User: A tyrosine on one strand of my target sits amid all three CDR loops of a nanobody. The target is the glycosyltransferase 61 catalytic domain-containing protein from Gloeocapsopsis dulcis.

Target: MFISRRKAGGRRIINENAVIATLAKFGFVSYVLEDMNLADEVKLFSQAKIVIAPHGAGLTNIIFSQNLTLIELFGLSVSPCFANLARGLGFQYGYLQCQSPHTALRYHDSDMIVDTIQLNKLLVQMLTSS

Starting nanobody: QVQLVETGGGLVQAGGSLRLSCAASGRNAGNLTMAWFRQAPGTEREFVALIQLYGSTEYADSVKGRFVISRDNDKNMAYLQMNSLKSEDTAIYYCGASRAGFYNREGGPDFYDYWGQGTQVTVSS

The predicted pose of the binder on its target:
Amino acid sequence: MFISRRKAGGRRIINENAVIATLAKFGFVSYVLEDMNLADEVKLFSQAKIVIAPHGAGLTNIIFSQNLTLIELFGLSVSPCFANLARGLGFQYGYLQCQSPHTALRYHDSDMIVDTIQLNKLLVQMLTSS
Amino acid sequence: QVQLVETGGGLVQAGGSLRLSCAASGRNAGNLTMAWFRQAPGTEREFVALIQLYGSTEYADSVKGRFVISRDNDKNMAYLQMNSLKSEDTAIYYCGASRAGFYNREGGPDFYDYWGQGTQVTVSS
């Protein structure tokens, strides 16, 4: 699954349509967690095998998952909290640091531009080695 | 854009030690996956060691227990401490970097987007 932040105030993916198109080739479905109730979020994560998401996109919900692969997308600000959570749960973890269109602005809330070529490479590496 | 510069290569006797450094500079150079590869004449570039964003490491079997990779995130530096050097360690050592990383596995050379020019390590018997 891919978690969209298109309805959030920050850490959004400016080229989200290109990311969705790239991930659709692997059978990913896009979700906006704000459109879901808590019970449906828990069910979604309990059934997920692969989660691709921007940092902070409700990723505490991986506690309900089993045998998950997590790919975290970062803008300018990085934090180890979900890397540590995934590793503590025995999940596979990867990340991609993305560029931001707004240099020297809101460091924590910066939107991001995902390099879809690098995302594709990362995803292939993680899927073929699992 | 990221630039990588290797230093610390040279001539050393077998059984000796050497420390390589890789300095990263440029936009968002502080959060890279950093790796060392090496290439001897007539061979393909081979993986040596990597260090992930949060300090997780992987090593090639041929260097495990002899080489230690580390990083200094404040200086955007990666280091390769090479101990108990053998003549078979003679190669050009390249620093590679990627904005992506994944744990418990190395990527091949194509996984890395940025490369240094290399530094020669020669181990004499």

How do they meet?

Reply: Numbering each chain sequentially, without an antibody scheme, that tyrosine is target Y95. It hydrogen bonds with binder T33, Q52 and the L53 backbone. CDR3 pairs its backbone with the same strand and covers the helix bearing target L122. All structures and binding outcomes here are computed predictions, not measurements.

User: If we make R27L+L32K, do we lose affinity?

Reply: Yes, predicted affinity falls. In CDR1, position 27 makes no lasting contact either way, while K32 exchanges leucine's glancing touch on target Y95 for a hydrogen bond to target Q97. The contacts don't explain the decline, and the starting design remains the current lead.

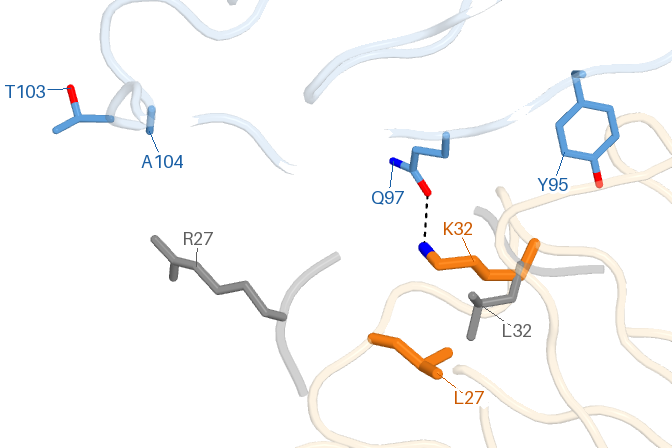
R27L+L32K near target Y95 and Q97, with old side chains gray, new ones orange and target residues blue. Here and below, any dashes link polar atoms that lie close in one sampled model; the text goes by what most predictions agree on, which may be fewer bonds.

User: Does F102V compromise recognition of the target?

Reply: No, predicted recognition is about the same. In CDR3, F102 lies against target L122, Q125 and M126, whereas valine reaches only M126. A smaller hydrophobic group apparently suffices on this helix, but the current lead keeps phenylalanine.

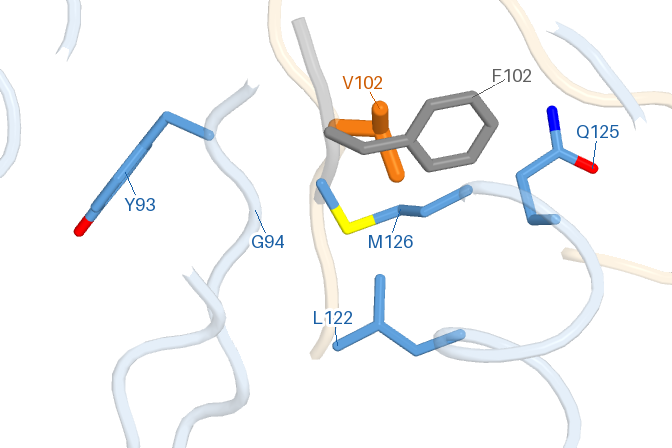
F102V beside target L122, Q125 and M126.

User: Should I expect Y54R to leave binding intact, or change it?

Reply: Expect a large change for the worse. In CDR2, Y54 rests on target S79, P80 and A83 and hydrogen bonds to the S79 backbone. Arginine cannot be placed reliably, so the reason is uncertain, though a flexible, charged chain may suit this largely nonpolar patch poorly.

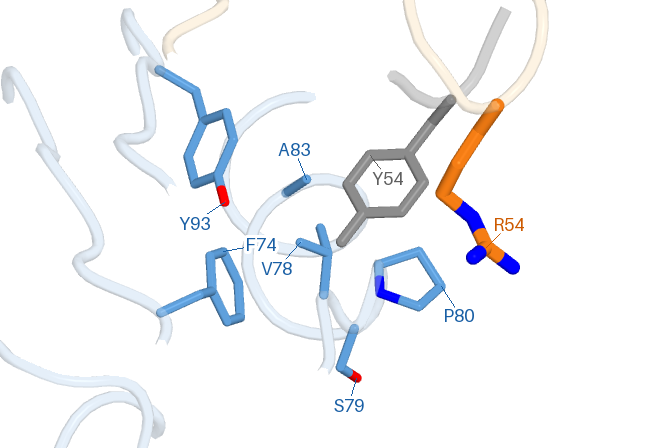
Y54R with target S79, P80 and A83.

User: Say whether T33W raises binding.

Reply: It doesn't; it sharply lowers predicted binding. The CDR1 threonine hydrogen bonds to target Y95, which tryptophan only grazes. Binder Q52 and L53 also lose their hydrogen bonds to Y95, suggesting that the bulky ring displaces its neighbours.

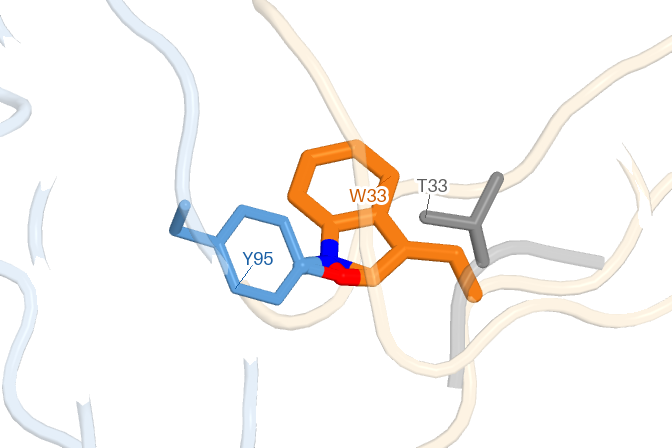
T33W beside target Y95.

User: If we make Y54F, do we lose affinity?

Reply: No, we gain predicted affinity, and this variant becomes the current lead. Removing the hydroxyl costs the hydrogen bond to target S79, but the ring keeps its packing and adds target F74 and V78. Fuller hydrophobic contact seems to outweigh that bond.

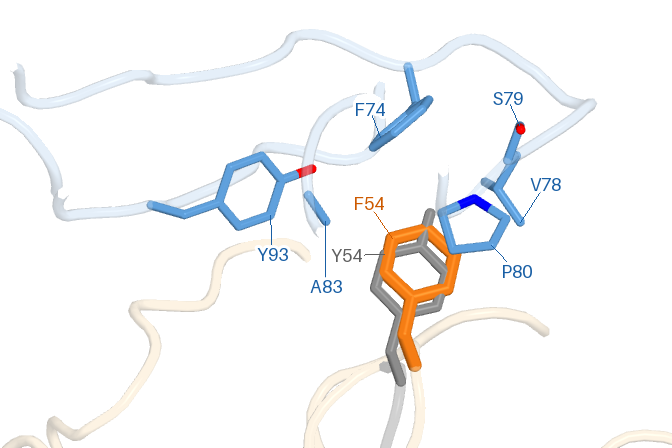
Y54F among target F74, V78, S79, P80 and A83.

User: Does F111L+D113E compromise recognition?

Reply: No, modelled recognition is essentially unaffected, so the current lead stands. In CDR3, L111 keeps target L122 but trades Q125 for K121 and a backbone hydrogen bond to Q118. E113 loses aspartate's bonds to target Q118 and K121 and approaches the similarly charged D115. A new salt bridge from binder R99 to that D115 may compensate.

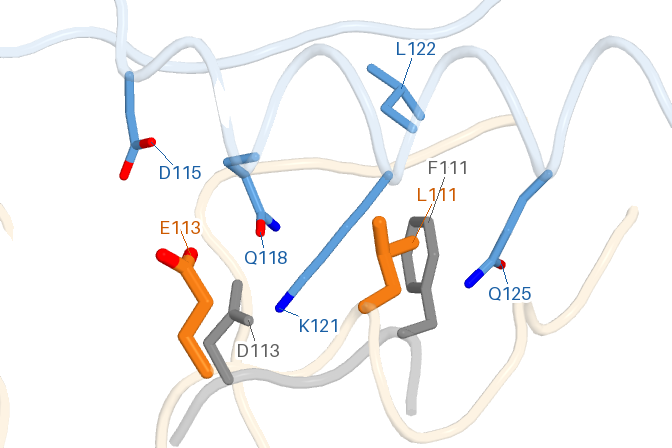
F111L+D113E near target D115, Q118, K121 and L122.

User: Should I expect T33D+L53I to leave binding intact, or change it?

Reply: Expect a change for the better, and both mutations join the current lead. D33 keeps the hydrogen bond to target Y95 and now also presses against it. I53 still touches target V78 and Y95 but loses its backbone hydrogen bond, while binder S56 gains a hydrogen bond to target R87. A closer fit around Y95 may help, though neither mutation is isolated.

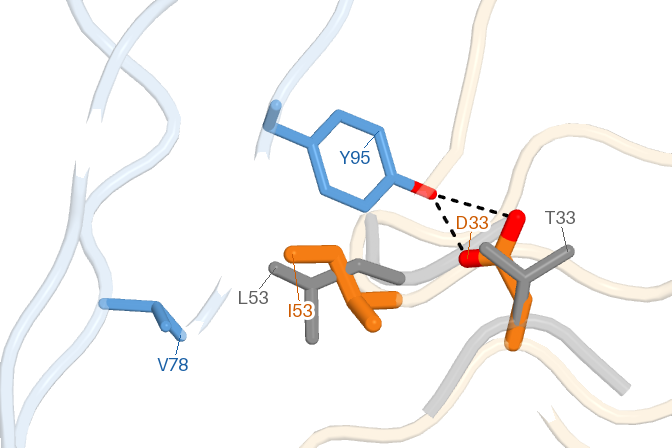
T33D+L53I beside target V78 and Y95.

User: Say whether Q52D raises binding.

Reply: It doesn't; predicted binding drops. The CDR2 glutamine hydrogen bonds to target Y95, whereas aspartate merely leans on it. The shorter side chain may not reach bonding position, and its charge may sit badly near binder D33.

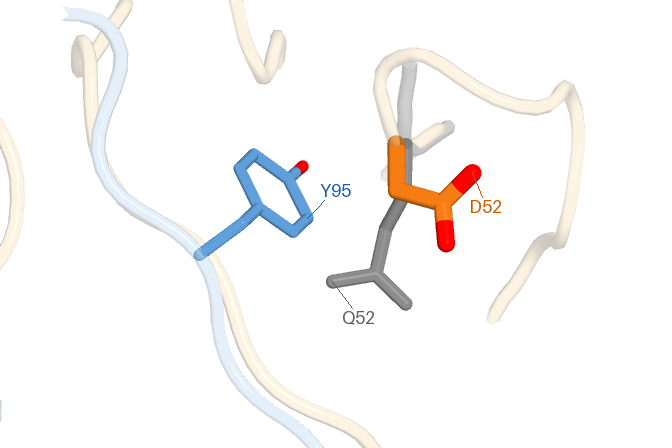
Q52D beside target Y95.

User: If we make F54D, do we lose affinity?

Reply: Yes, predicted affinity falls steeply. Aspartate forms a salt bridge with target R87 but gives up all the ring's packing on target F74, V78, S79, P80 and A83. The charge pair apparently cannot make up for uncovering that patch.

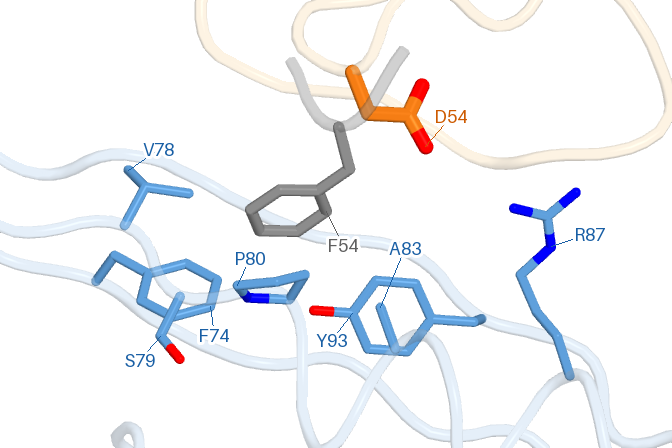
F54D with target F74, V78, P80, A83 and R87.

User: Does I53L+R105G compromise recognition?

Reply: No, predicted recognition holds about level, and the current lead is unchanged. Leucine covers target V78 and Y95 as isoleucine does, and restores the backbone hydrogen bond to Y95. Glycine removes the CDR3 arginine's hydrogen bond and packing with target S129. Either both mutations matter little or they offset each other.

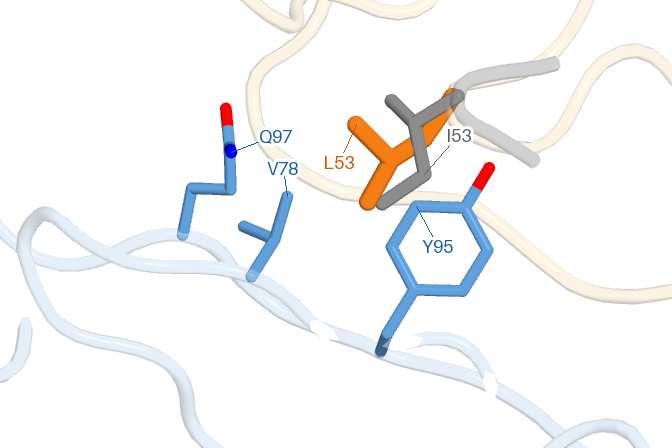
I53L near target V78, Y95 and Q97.

User: Should I expect I53V to leave binding intact, or change it?

Reply: Expect a change for the worse. Valine, one carbon smaller, still meets target Y95 but no longer reaches V78. Position 53 seems to need enough length to span both, as leucine and isoleucine do.

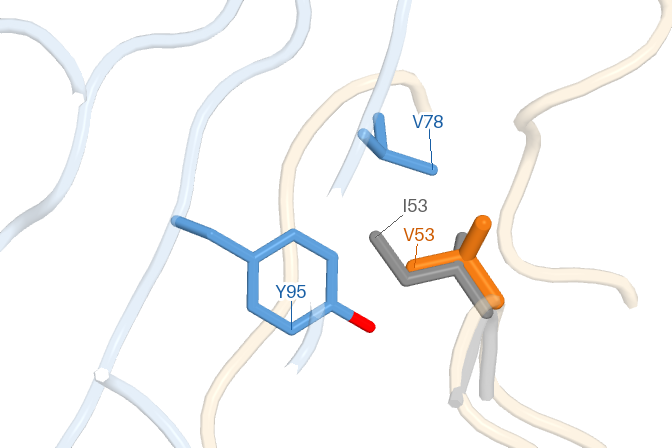
I53V beside target V78 and Y95.

User: Say whether Q52D+R99L raises binding.

Reply: It doesn't; it lowers computed binding. In CDR3, L99 preserves the backbone pairing with target Q97 and adds packing there, but D52 again lacks the hydrogen bond to target Y95. Since Q52D alone also fares worse, it is the likely cause, and R99L does not rescue it.

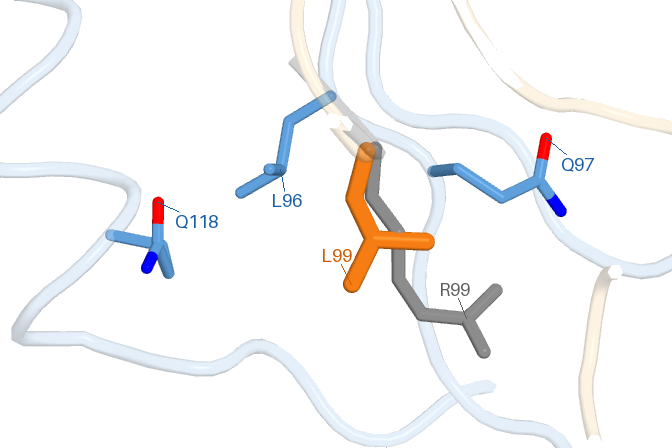
R99L near target L96, Q97 and Q118.

User: If we make N31R+G108R, do we lose affinity?

Reply: Yes, modelled affinity falls. In CDR1, R31 keeps target Q97 but leaves V78 for L76, hydrogen bonding to its backbone. Position 108 in CDR3 has no stable target partner either way. Losing contact with V78 or losing glycine's flexibility could matter, but this variant cannot separate them.

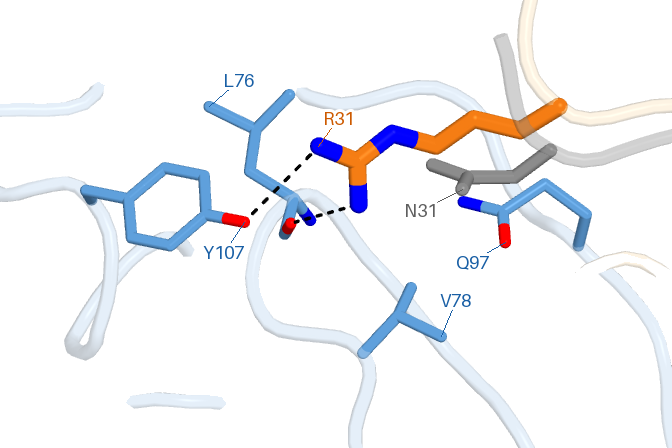
N31R near target L76, V78 and Q97.

User: Does D110N compromise recognition?

Reply: No, recognition is predicted to stay much the same. This CDR3 position hydrogen bonds to target K121 through its backbone, which asparagine does too, so the charge appears dispensable. The current lead keeps aspartate.

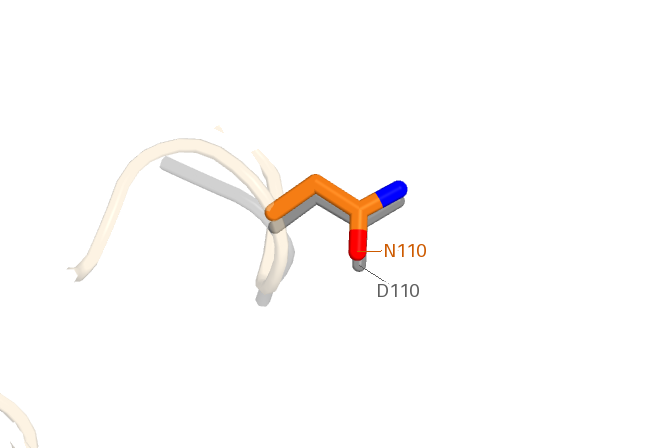
D110N, with no target residue near enough to draw.

User: Should I expect R27Q+Y103S to leave binding intact, or change it?

Reply: Expect it to weaken. In CDR3, serine retains the backbone pairing with target Y93 but loses the ring's packing on target A83, R87, Y93 and Y95. Q27 also loses the hydrogen bond that the current lead's R27 makes to the target S100 backbone. The missing ring is a plausible cause, though either mutation may contribute.

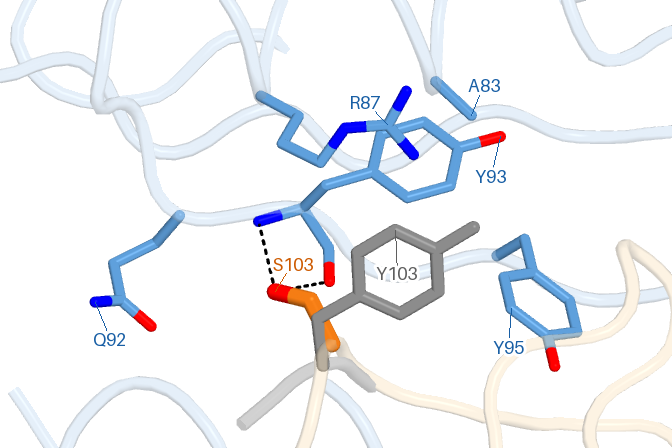
Y103S among target A83, R87, Y93 and Y95.

User: Say whether Y103P+N104G raises binding.

Reply: It doesn't; predicted binding is far lower. Proline touches only target Y93 and, lacking an amide hydrogen, cannot donate a backbone hydrogen bond. Losing both the pairing and the aromatic ring probably hurts. Binder position 104 has no lasting contact before or after, though glycine might loosen the loop.

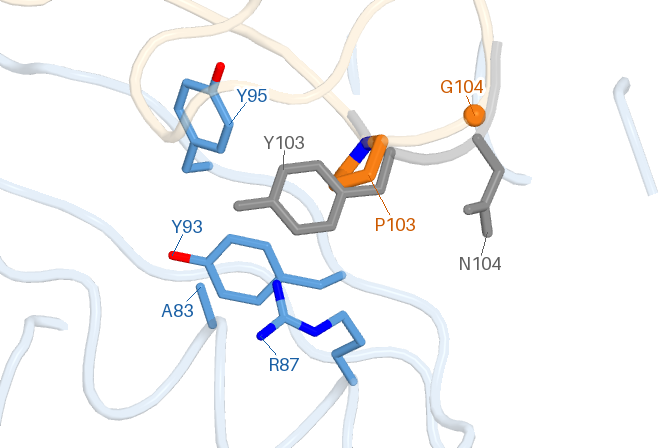
Y103P+N104G near target A83, R87, Y93 and Y95.

User: Which design comes out best overall?

Reply: The one carrying T33D+L53I+Y54F, which is predicted to bind far better than the start, with a confidently modelled interface.

Its sequence: QVQLVETGGGLVQAGGSLRLSCAASGRNAGNLDMAWFRQAPGTEREFVALIQIFGSTEYADSVKGRFVISRDNDKNMAYLQMNSLKSEDTAIYYCGASRAGFYNREGGPDFYDYWGQGTQVTVSS

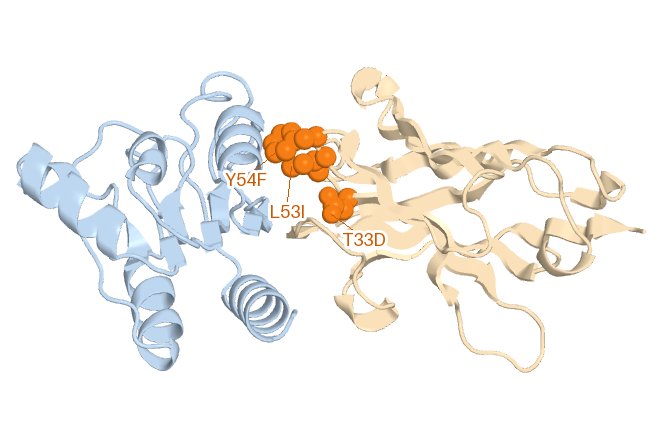
The whole final complex, with the target pale blue, the binder pale orange and the side chains of T33D+L53I+Y54F as orange spheres.

User: What does this target want from a binder?

Reply: The predictions favor surrounding target Y95 with hydrogen bond partners: a compact polar residue at binder position 33 and glutamine at 52. They favor isoleucine or leucine at 53 to span target V78 and Y95, and phenylalanine at 54 for the adjoining hydrophobic patch. In CDR3, they support keeping the backbone pairing at 99, 101 and 103, probably with an aromatic ring at 103, while 102 tolerates valine and 110 asparagine.

They argue against great bulk at binder position 33, aspartate at 52, a shorter side chain at 53, charge of either sign at 54 and, probably, proline at 103.